Student: Which surface of the target does this nanobody cover?

Tutor: The target is a bacterial acylphosphatase, and the nanobody's CDR2 and CDR3 loops cover one helix and the strands beside it. Every structure and change in binding here is predicted rather than measured.

Student: The target sequence is: MSIARRIVVRGRVQGVYFREGMRAEADRLGVSGWMRNLADGSVEAFLQGKPQAVEGLLEWAHRGPPMARVDGVQVKESHPDPGIEGFNRLPST

The starting nanobody is: QVQLVESGGGLVQAGGSLRLSCGASGTTVSKYSMGWYRQASGKQRELVASIFRLGGTNYADSVKGRFTISRDNAKNTVYLQMNSLKPEDTAVYYCKALDLYSSESPEYWGQGTQVTVSS

Computed backbone of the complex, before any changes:
Amino acid sequence: MSIARRIVVRGRVQGVYFREGMRAEADRLGVSGWMRNLADGSVEAFLQGKPQAVEGLLEWAHRGPPMARVDGVQVKESHPDPGIEGFNRLPST
Amino acid sequence: QVQLVESGGGLVQAGGSLRLSCGASGTTVSKYSMGWYRQASGKQRELVASIFRLGGTNYADSVKGRFTISRDNAKNTVYLQMNSLKPEDTAVYYCKALDLYSSESPEYWGQGTQVTVSS
């Protein structure tokens, strides 16, 4: 059974390899979805997969890679999208 | 008001074992991602182990196979079983509770318990 979450990560999270770290962790946990930089400096992501895997990636997102400073993570429930494979970068907005 | 209190630290010979406990009051541990962190003198605090609200776990590579995190919801307590201890495991160990789903991201920390592993 899959769950989905839409998140926005705030802080010093762009230009610090956040998306690269998040993809690596998503691959390790078996989470699919996407991520993108937002114009206000935050990172937006959609996470889906087994509940334990999604929560593992959420916990990682609260820490981020070594160079990041995560100030907060907004989390909203969402619905799994079976059309998404892998964990992909989307264009920045 | 959430409070976390660690216990079970102490002095132990290399190769020995300890079990740390983190008791919670003012909340239930089952609502949080619970974790153990450690800080050796002069070093940054590092993640040791975490147990997610839904039961998954994560371990630092340096402790995999030796340490086990667990949760007893009836006792409102999280444990860290530490086996095959090494001098480099010497640190103050802290319990953390993180609400993954609060946008304000409240995290709660215990006061720490000292673990000293003698060679």

Numbering each chain sequentially, is the variant with R53K, Y101Q and S103I predicted to be the better binder?

Tutor: No, it is predicted to be far worse. Originally, binder Arg53 forms a salt bridge with target Glu55, while binder Tyr101 hydrogen-bonds to that glutamate and lies against target Arg5, Leu58 and Val75. Binder Ser103 only grazes the surface. The variant has no reliable placement, and no single change can be blamed.

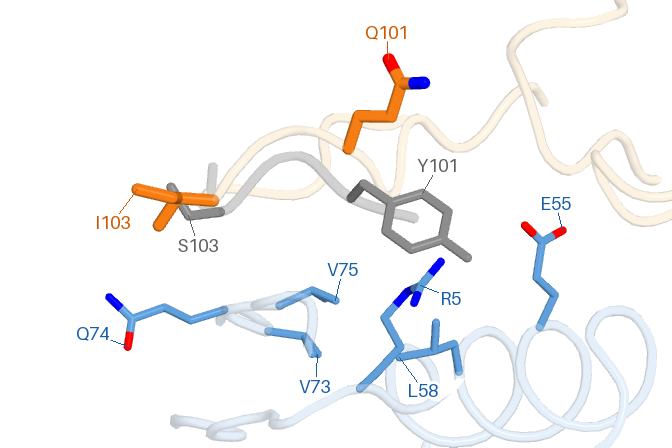
Y101Q and S103I overlaid on the earlier pose near target Arg5, Glu55, Leu58 and Gln74, with old side chains gray, new ones orange and target residues blue. Throughout, dashed lines are the polar contacts of just the one model drawn; the text counts only contacts that most of the models share.

Student: Does Y101P alone reduce affinity?

Tutor: Yes, predicted affinity falls sharply, and no clear binding mode remains. Proline has neither the aromatic ring to cover target Leu58 nor the hydroxyl to reach Glu55, and it may also distort CDR3.

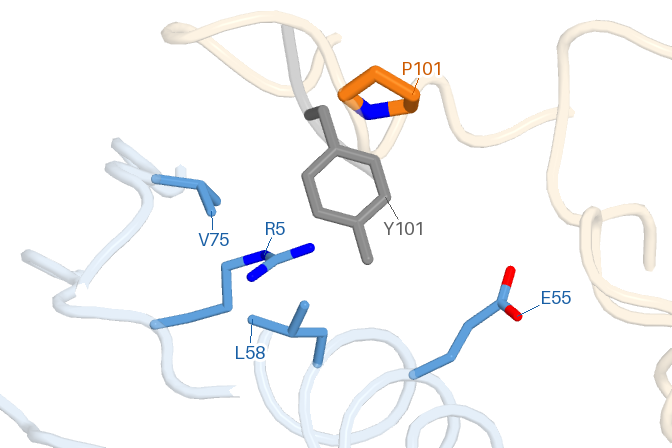
Y101P beside target Arg5, Glu55, Leu58 and Val75.

Student: Could R53P, S103E and E104Y weaken the interaction?

Tutor: Unlikely; they are expected to strengthen it, making this variant the current lead. Binder Pro53 rests against target Glu55 without the old salt bridge or backbone hydrogen bond, and binder Tyr101 loses its packing there. Binder Glu103 meets target Gln74 more fully than serine does, while position 104, previously without steady contact, brushes target Arg10, Asp71 and Gly72. Proline may stiffen CDR2 usefully, but its effect is not isolated.

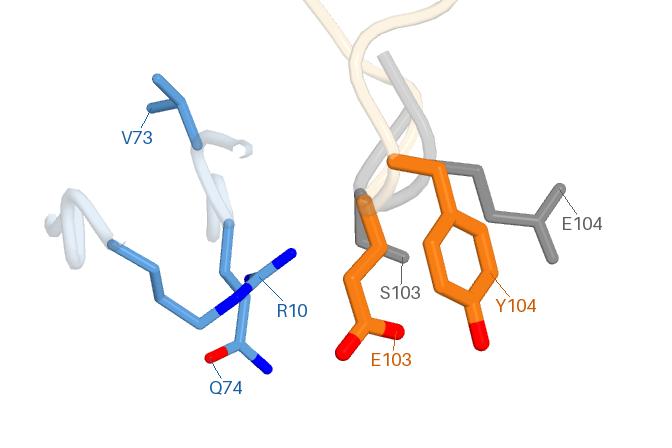
S103E and E104Y near target Arg10, Val73 and Gln74.

Student: Is L100N tolerated without loss of affinity?

Tutor: No, much of the predicted affinity is lost, along with a dependable pose. Binder Leu100 nestles among target Leu58, Glu59 and His62. Asparagine is similar in size but polar, so this spot probably needs a hydrocarbon side chain.

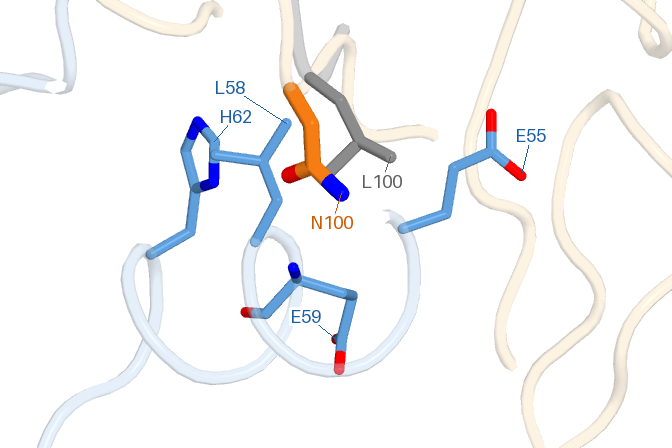
L100N overlaid on the earlier pose near target Glu55, Leu58, Glu59 and His62.

Student: Is a variant combining F52Y, L100N and E103M predicted to bind better?

Tutor: No, far worse, with its placement uncertain. In the current lead, binder Phe52 covers target Glu55, Gly56 and Glu59, and binder Glu103 meets target Gln74. L100N could explain the loss by itself, so we learn little about the other changes.

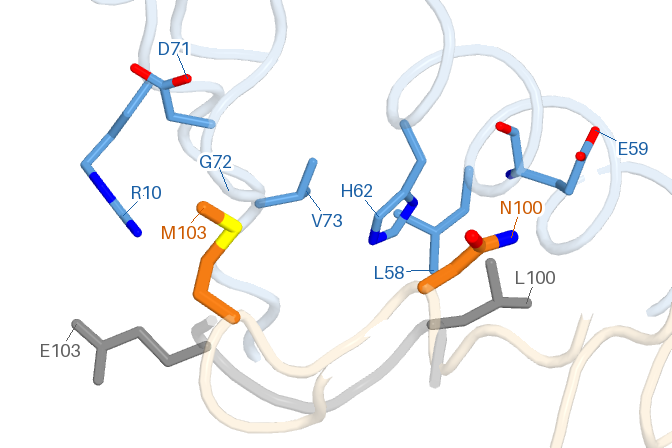
E103M and L100N overlaid on the earlier pose near target Arg10, Leu58, His62 and Val73.

Student: Do F52V, L100I and Y104R reduce affinity?

Tutor: No, predicted affinity increases, and this becomes the current lead. Binder Val52 keeps target Glu55 and Glu59 but releases target Gly56. Binder Ile100 retains leucine's contacts, adding target Glu55 and a backbone hydrogen bond to His62. Binder Arg104 merely skims target Asp71. Binder Ser33 and Ser50 also gain hydrogen bonds to target Glu59. Perhaps the smaller valine lets the helix settle closer, though the changes cannot be separated.

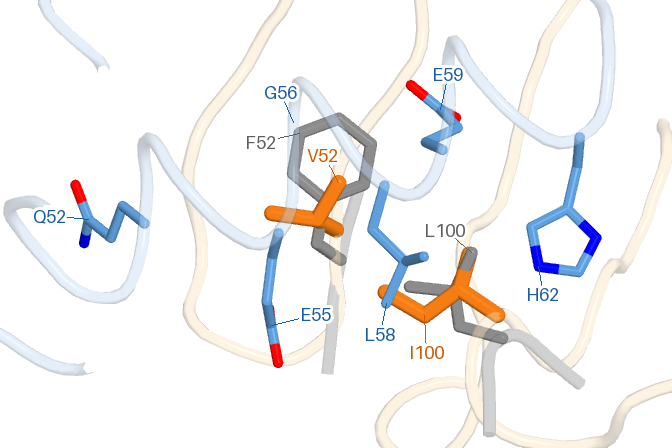
L100I and F52V beside target Glu55, Leu58, Glu59 and His62.

Student: Could G56V in the binder weaken the interaction?

Tutor: Yes, it is expected to weaken it greatly, leaving no convincing pose. Binder Gly56 hardly reaches target Gln52, so lost contacts do not explain this. The CDR2 turn may need glycine's backbone freedom.

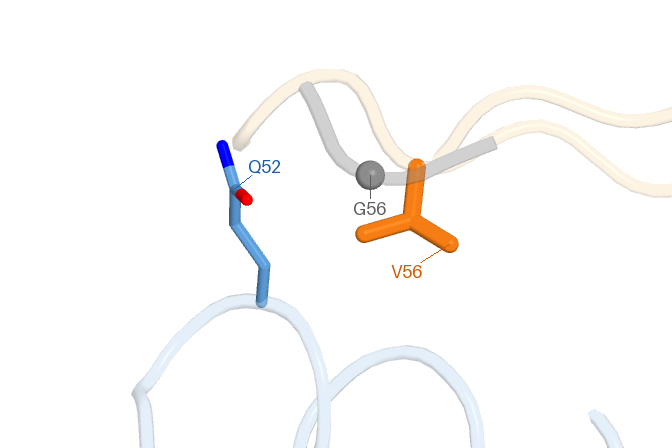
Binder change G56V near target Gln52.

Student: Are L54Y, I100L and Y101R tolerated?

Tutor: No, computed affinity drops steeply and the pose is unresolved. In the current lead, binder Leu54 lies on target Pro51 and Glu55, with backbone hydrogen bonds to Gln52 and Glu55. Tyrosine might crowd that fit. Binder Arg101 could in principle pair with target Glu55, but may not replace the ring over Leu58. The return to leucine at 100 could also contribute.

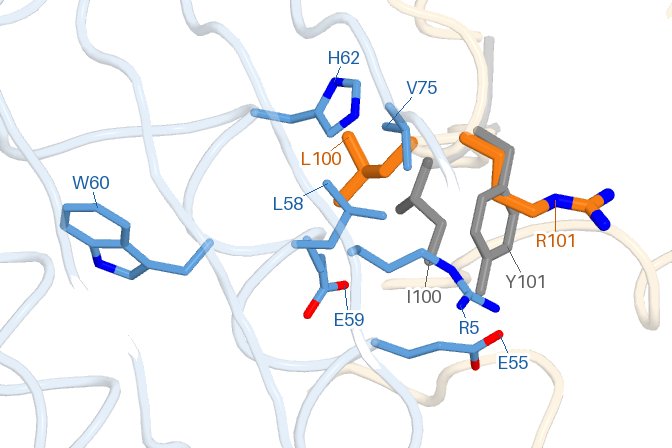
I100L and Y101R overlaid on the earlier pose near target Arg5, Glu55, Leu58 and His62.

Student: Is the variant with S33T, P53R and I100L predicted to be the better binder?

Tutor: No, it is predicted to be much worse and cannot be placed reliably. The changes affect binder Ser33's hydrogen bond to target Glu59, plus the helix packing of binder Pro53 and Ile100. Arg53 and Leu100 both fit in the starting nanobody, so either threonine is at fault or their suitability depends on their neighbours.

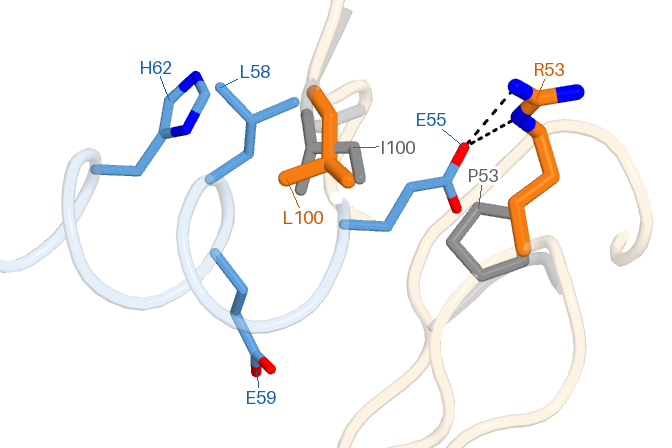
I100L and P53R beside target Glu55, Leu58, Glu59 and His62.

Student: Do S33T, P53R and R104N reduce affinity?

Tutor: Yes, modelled affinity decreases greatly. Binder Arg53 regains its salt bridge to target Glu55, and binder Asn104 hydrogen-bonds to target Arg10. However, binder Thr33 touches target Glu59 without a hydrogen bond, binder Val52 loses that glutamate, and binder Asn58 loses its hydrogen bond to target Arg28. This suggests that the fit around Glu59 matters more than added polar contacts elsewhere.

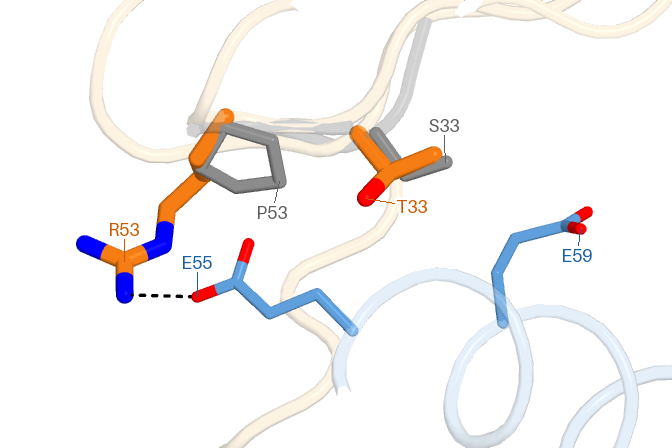
S33T and P53R beside target Glu55 and Glu59.

Student: Could S33Y weaken the interaction?

Tutor: Yes, severe weakening is predicted, with no trustworthy pose. Binder Ser33 offers target Glu59 a hydroxyl at short range. Tyrosine carries its hydroxyl beyond a bulky ring, for which there is probably no room.

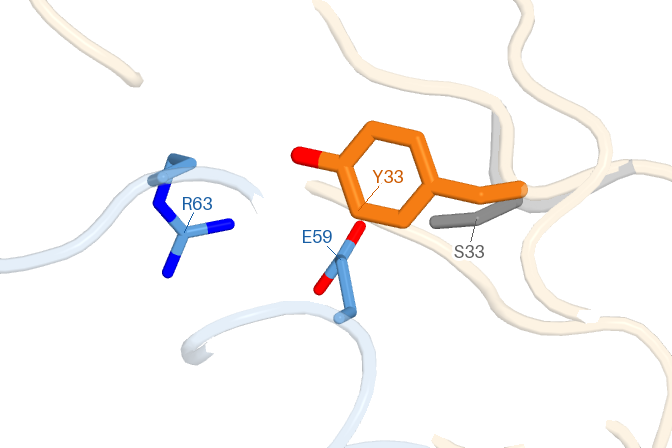
S33Y overlaid on the earlier pose near target Glu59 and Arg63.

Student: Are S50P, G55D and R104A tolerated?

Tutor: No, a large loss of affinity is predicted, and the binding mode is unclear. Proline removes binder Ser50's hydrogen bond to target Glu59 and may disrupt the strand it sits in. Binder Gly55 and Arg104 make only glancing contacts, though replacing glycine could strain the turn.

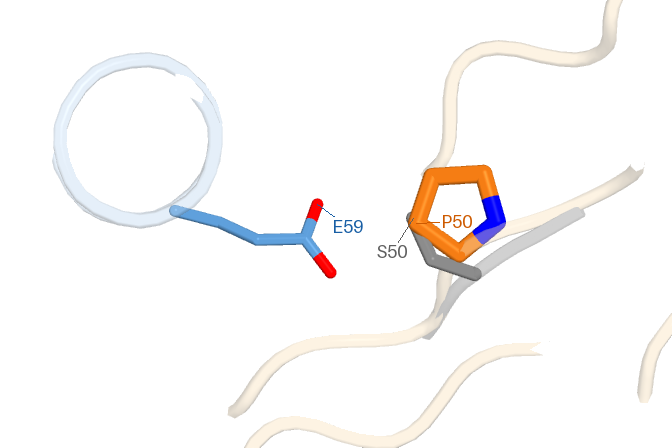
S50P overlaid on the earlier pose near target Glu59.

Student: Are S50K, I100R and Y101M predicted to give a better binder?

Tutor: No, a far worse one, without a settled pose. Positive charges might seem suited to target Glu55 and Glu59. But these changes remove binder Ser50's and Tyr101's hydrogen-bonding hydroxyls and Ile100's compact hydrophobic shape, which long, flexible side chains probably cannot replace.

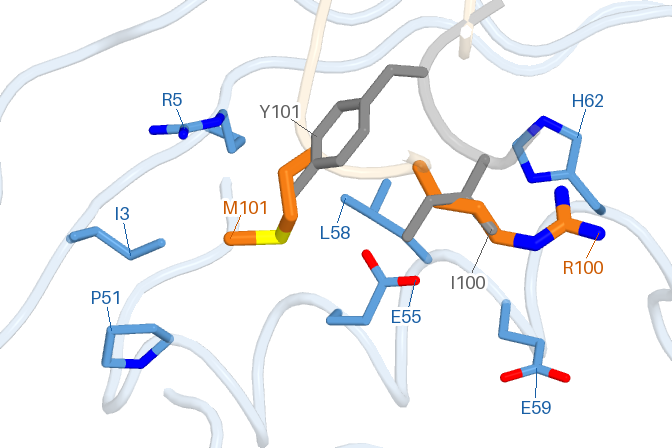
I100R and Y101M near target Arg5, Glu55, Leu58, Glu59 and His62.

Student: Does S102I reduce affinity?

Tutor: No, predicted affinity rises, and the change joins the current lead. Serine and isoleucine both just brush target His62 and Val73, so those contacts do not explain the gain. The branched side chain may steady CDR3.

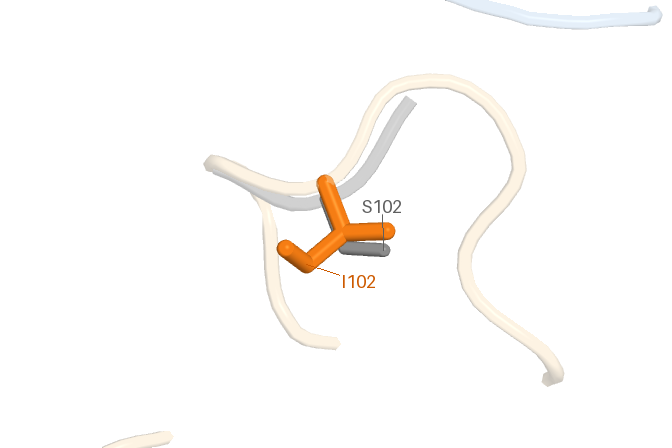
S102I in the binder, with no target residue close enough to be drawn.

Student: Could S50D, N58L and R104Q weaken the interaction?

Tutor: Yes, it is expected to be much weaker, with no well-defined pose. Binder Asp50 would put a negative charge beside target Glu59, and leucine cannot reproduce binder Asn58's side-chain hydrogen bonding near target Arg28. Either seems a likelier cause than losing binder Arg104's faint contact with target Asp71 and Gly72.

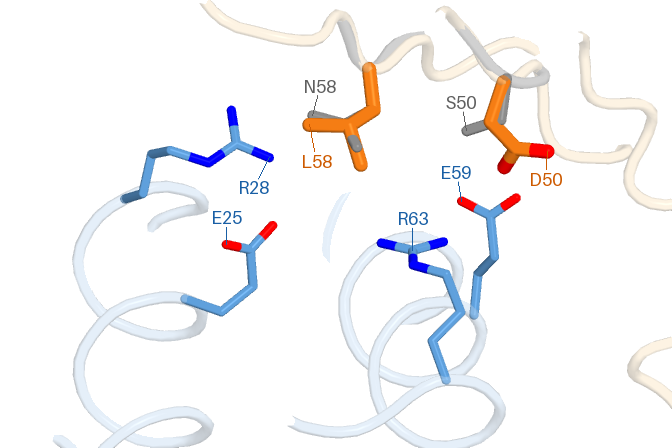
N58L and S50D overlaid on the earlier pose near target Glu25, Arg28, Glu59 and Arg63.

Student: Are L54I, G56E and Y101D tolerated?

Tutor: No, predicted affinity falls heavily, and placement is again doubtful. Binder Asp101 would face target Glu55 with a like charge instead of a hydrogen bond, leaving Leu58 uncovered. The variant also reshapes binder Leu54, which rests on target Pro51, and replaces binder Gly56, so several causes are plausible.

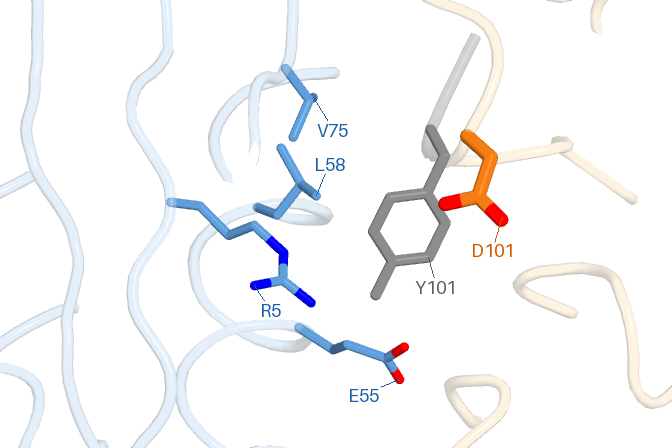
Y101D overlaid on the earlier pose near target Arg5, Glu55, Leu58 and Val75.

Student: Which design comes out best overall?

Tutor: The one carrying F52V, R53P, L100I, S102I, S103E and E104R, which is predicted to bind far better than the start, with a confidently modelled interface.

Its sequence is: QVQLVESGGGLVQAGGSLRLSCGASGTTVSKYSMGWYRQASGKQRELVASIVPLGGTNYADSVKGRFTISRDNAKNTVYLQMNSLKPEDTAVYYCKALDIYIERSPEYWGQGTQVTVSS

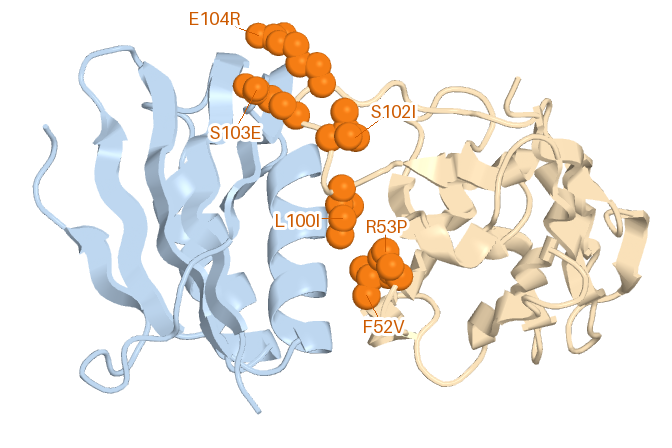
The whole final complex, with the target pale blue, the binder pale orange and side chains that differ from the start as orange spheres.

Student: What does this target want from a binder?

Tutor: The predictions favor a close fit along its helix. Binder Ile100 supplies hydrophobic packing at target Leu58 and His62, and binder Tyr101 combines a ring over target Leu58 with a hydrogen bond to Glu55. The small hydroxyl side chains of binder Ser33 and Ser50 engage target Glu59, while nonpolar binder Val52, Pro53 and Leu54 surround target Glu55.

At the edges, binder Asn58 hydrogen-bonds to target Arg28, and binder Glu103 forms a salt bridge with target Arg10 and a backbone hydrogen bond with Val73. Isoleucine is favored over serine at binder position 102 despite little contact.

Single changes argue against asparagine at binder position 100, proline at 101, a bulky ring at 33 and valine in place of Gly56. Combined changes suggest, less firmly, avoiding charges at 50, 100 and 101. Although the helix presents acidic residues, the predictions favor snug packing and well-placed hydroxyls over added positive charge.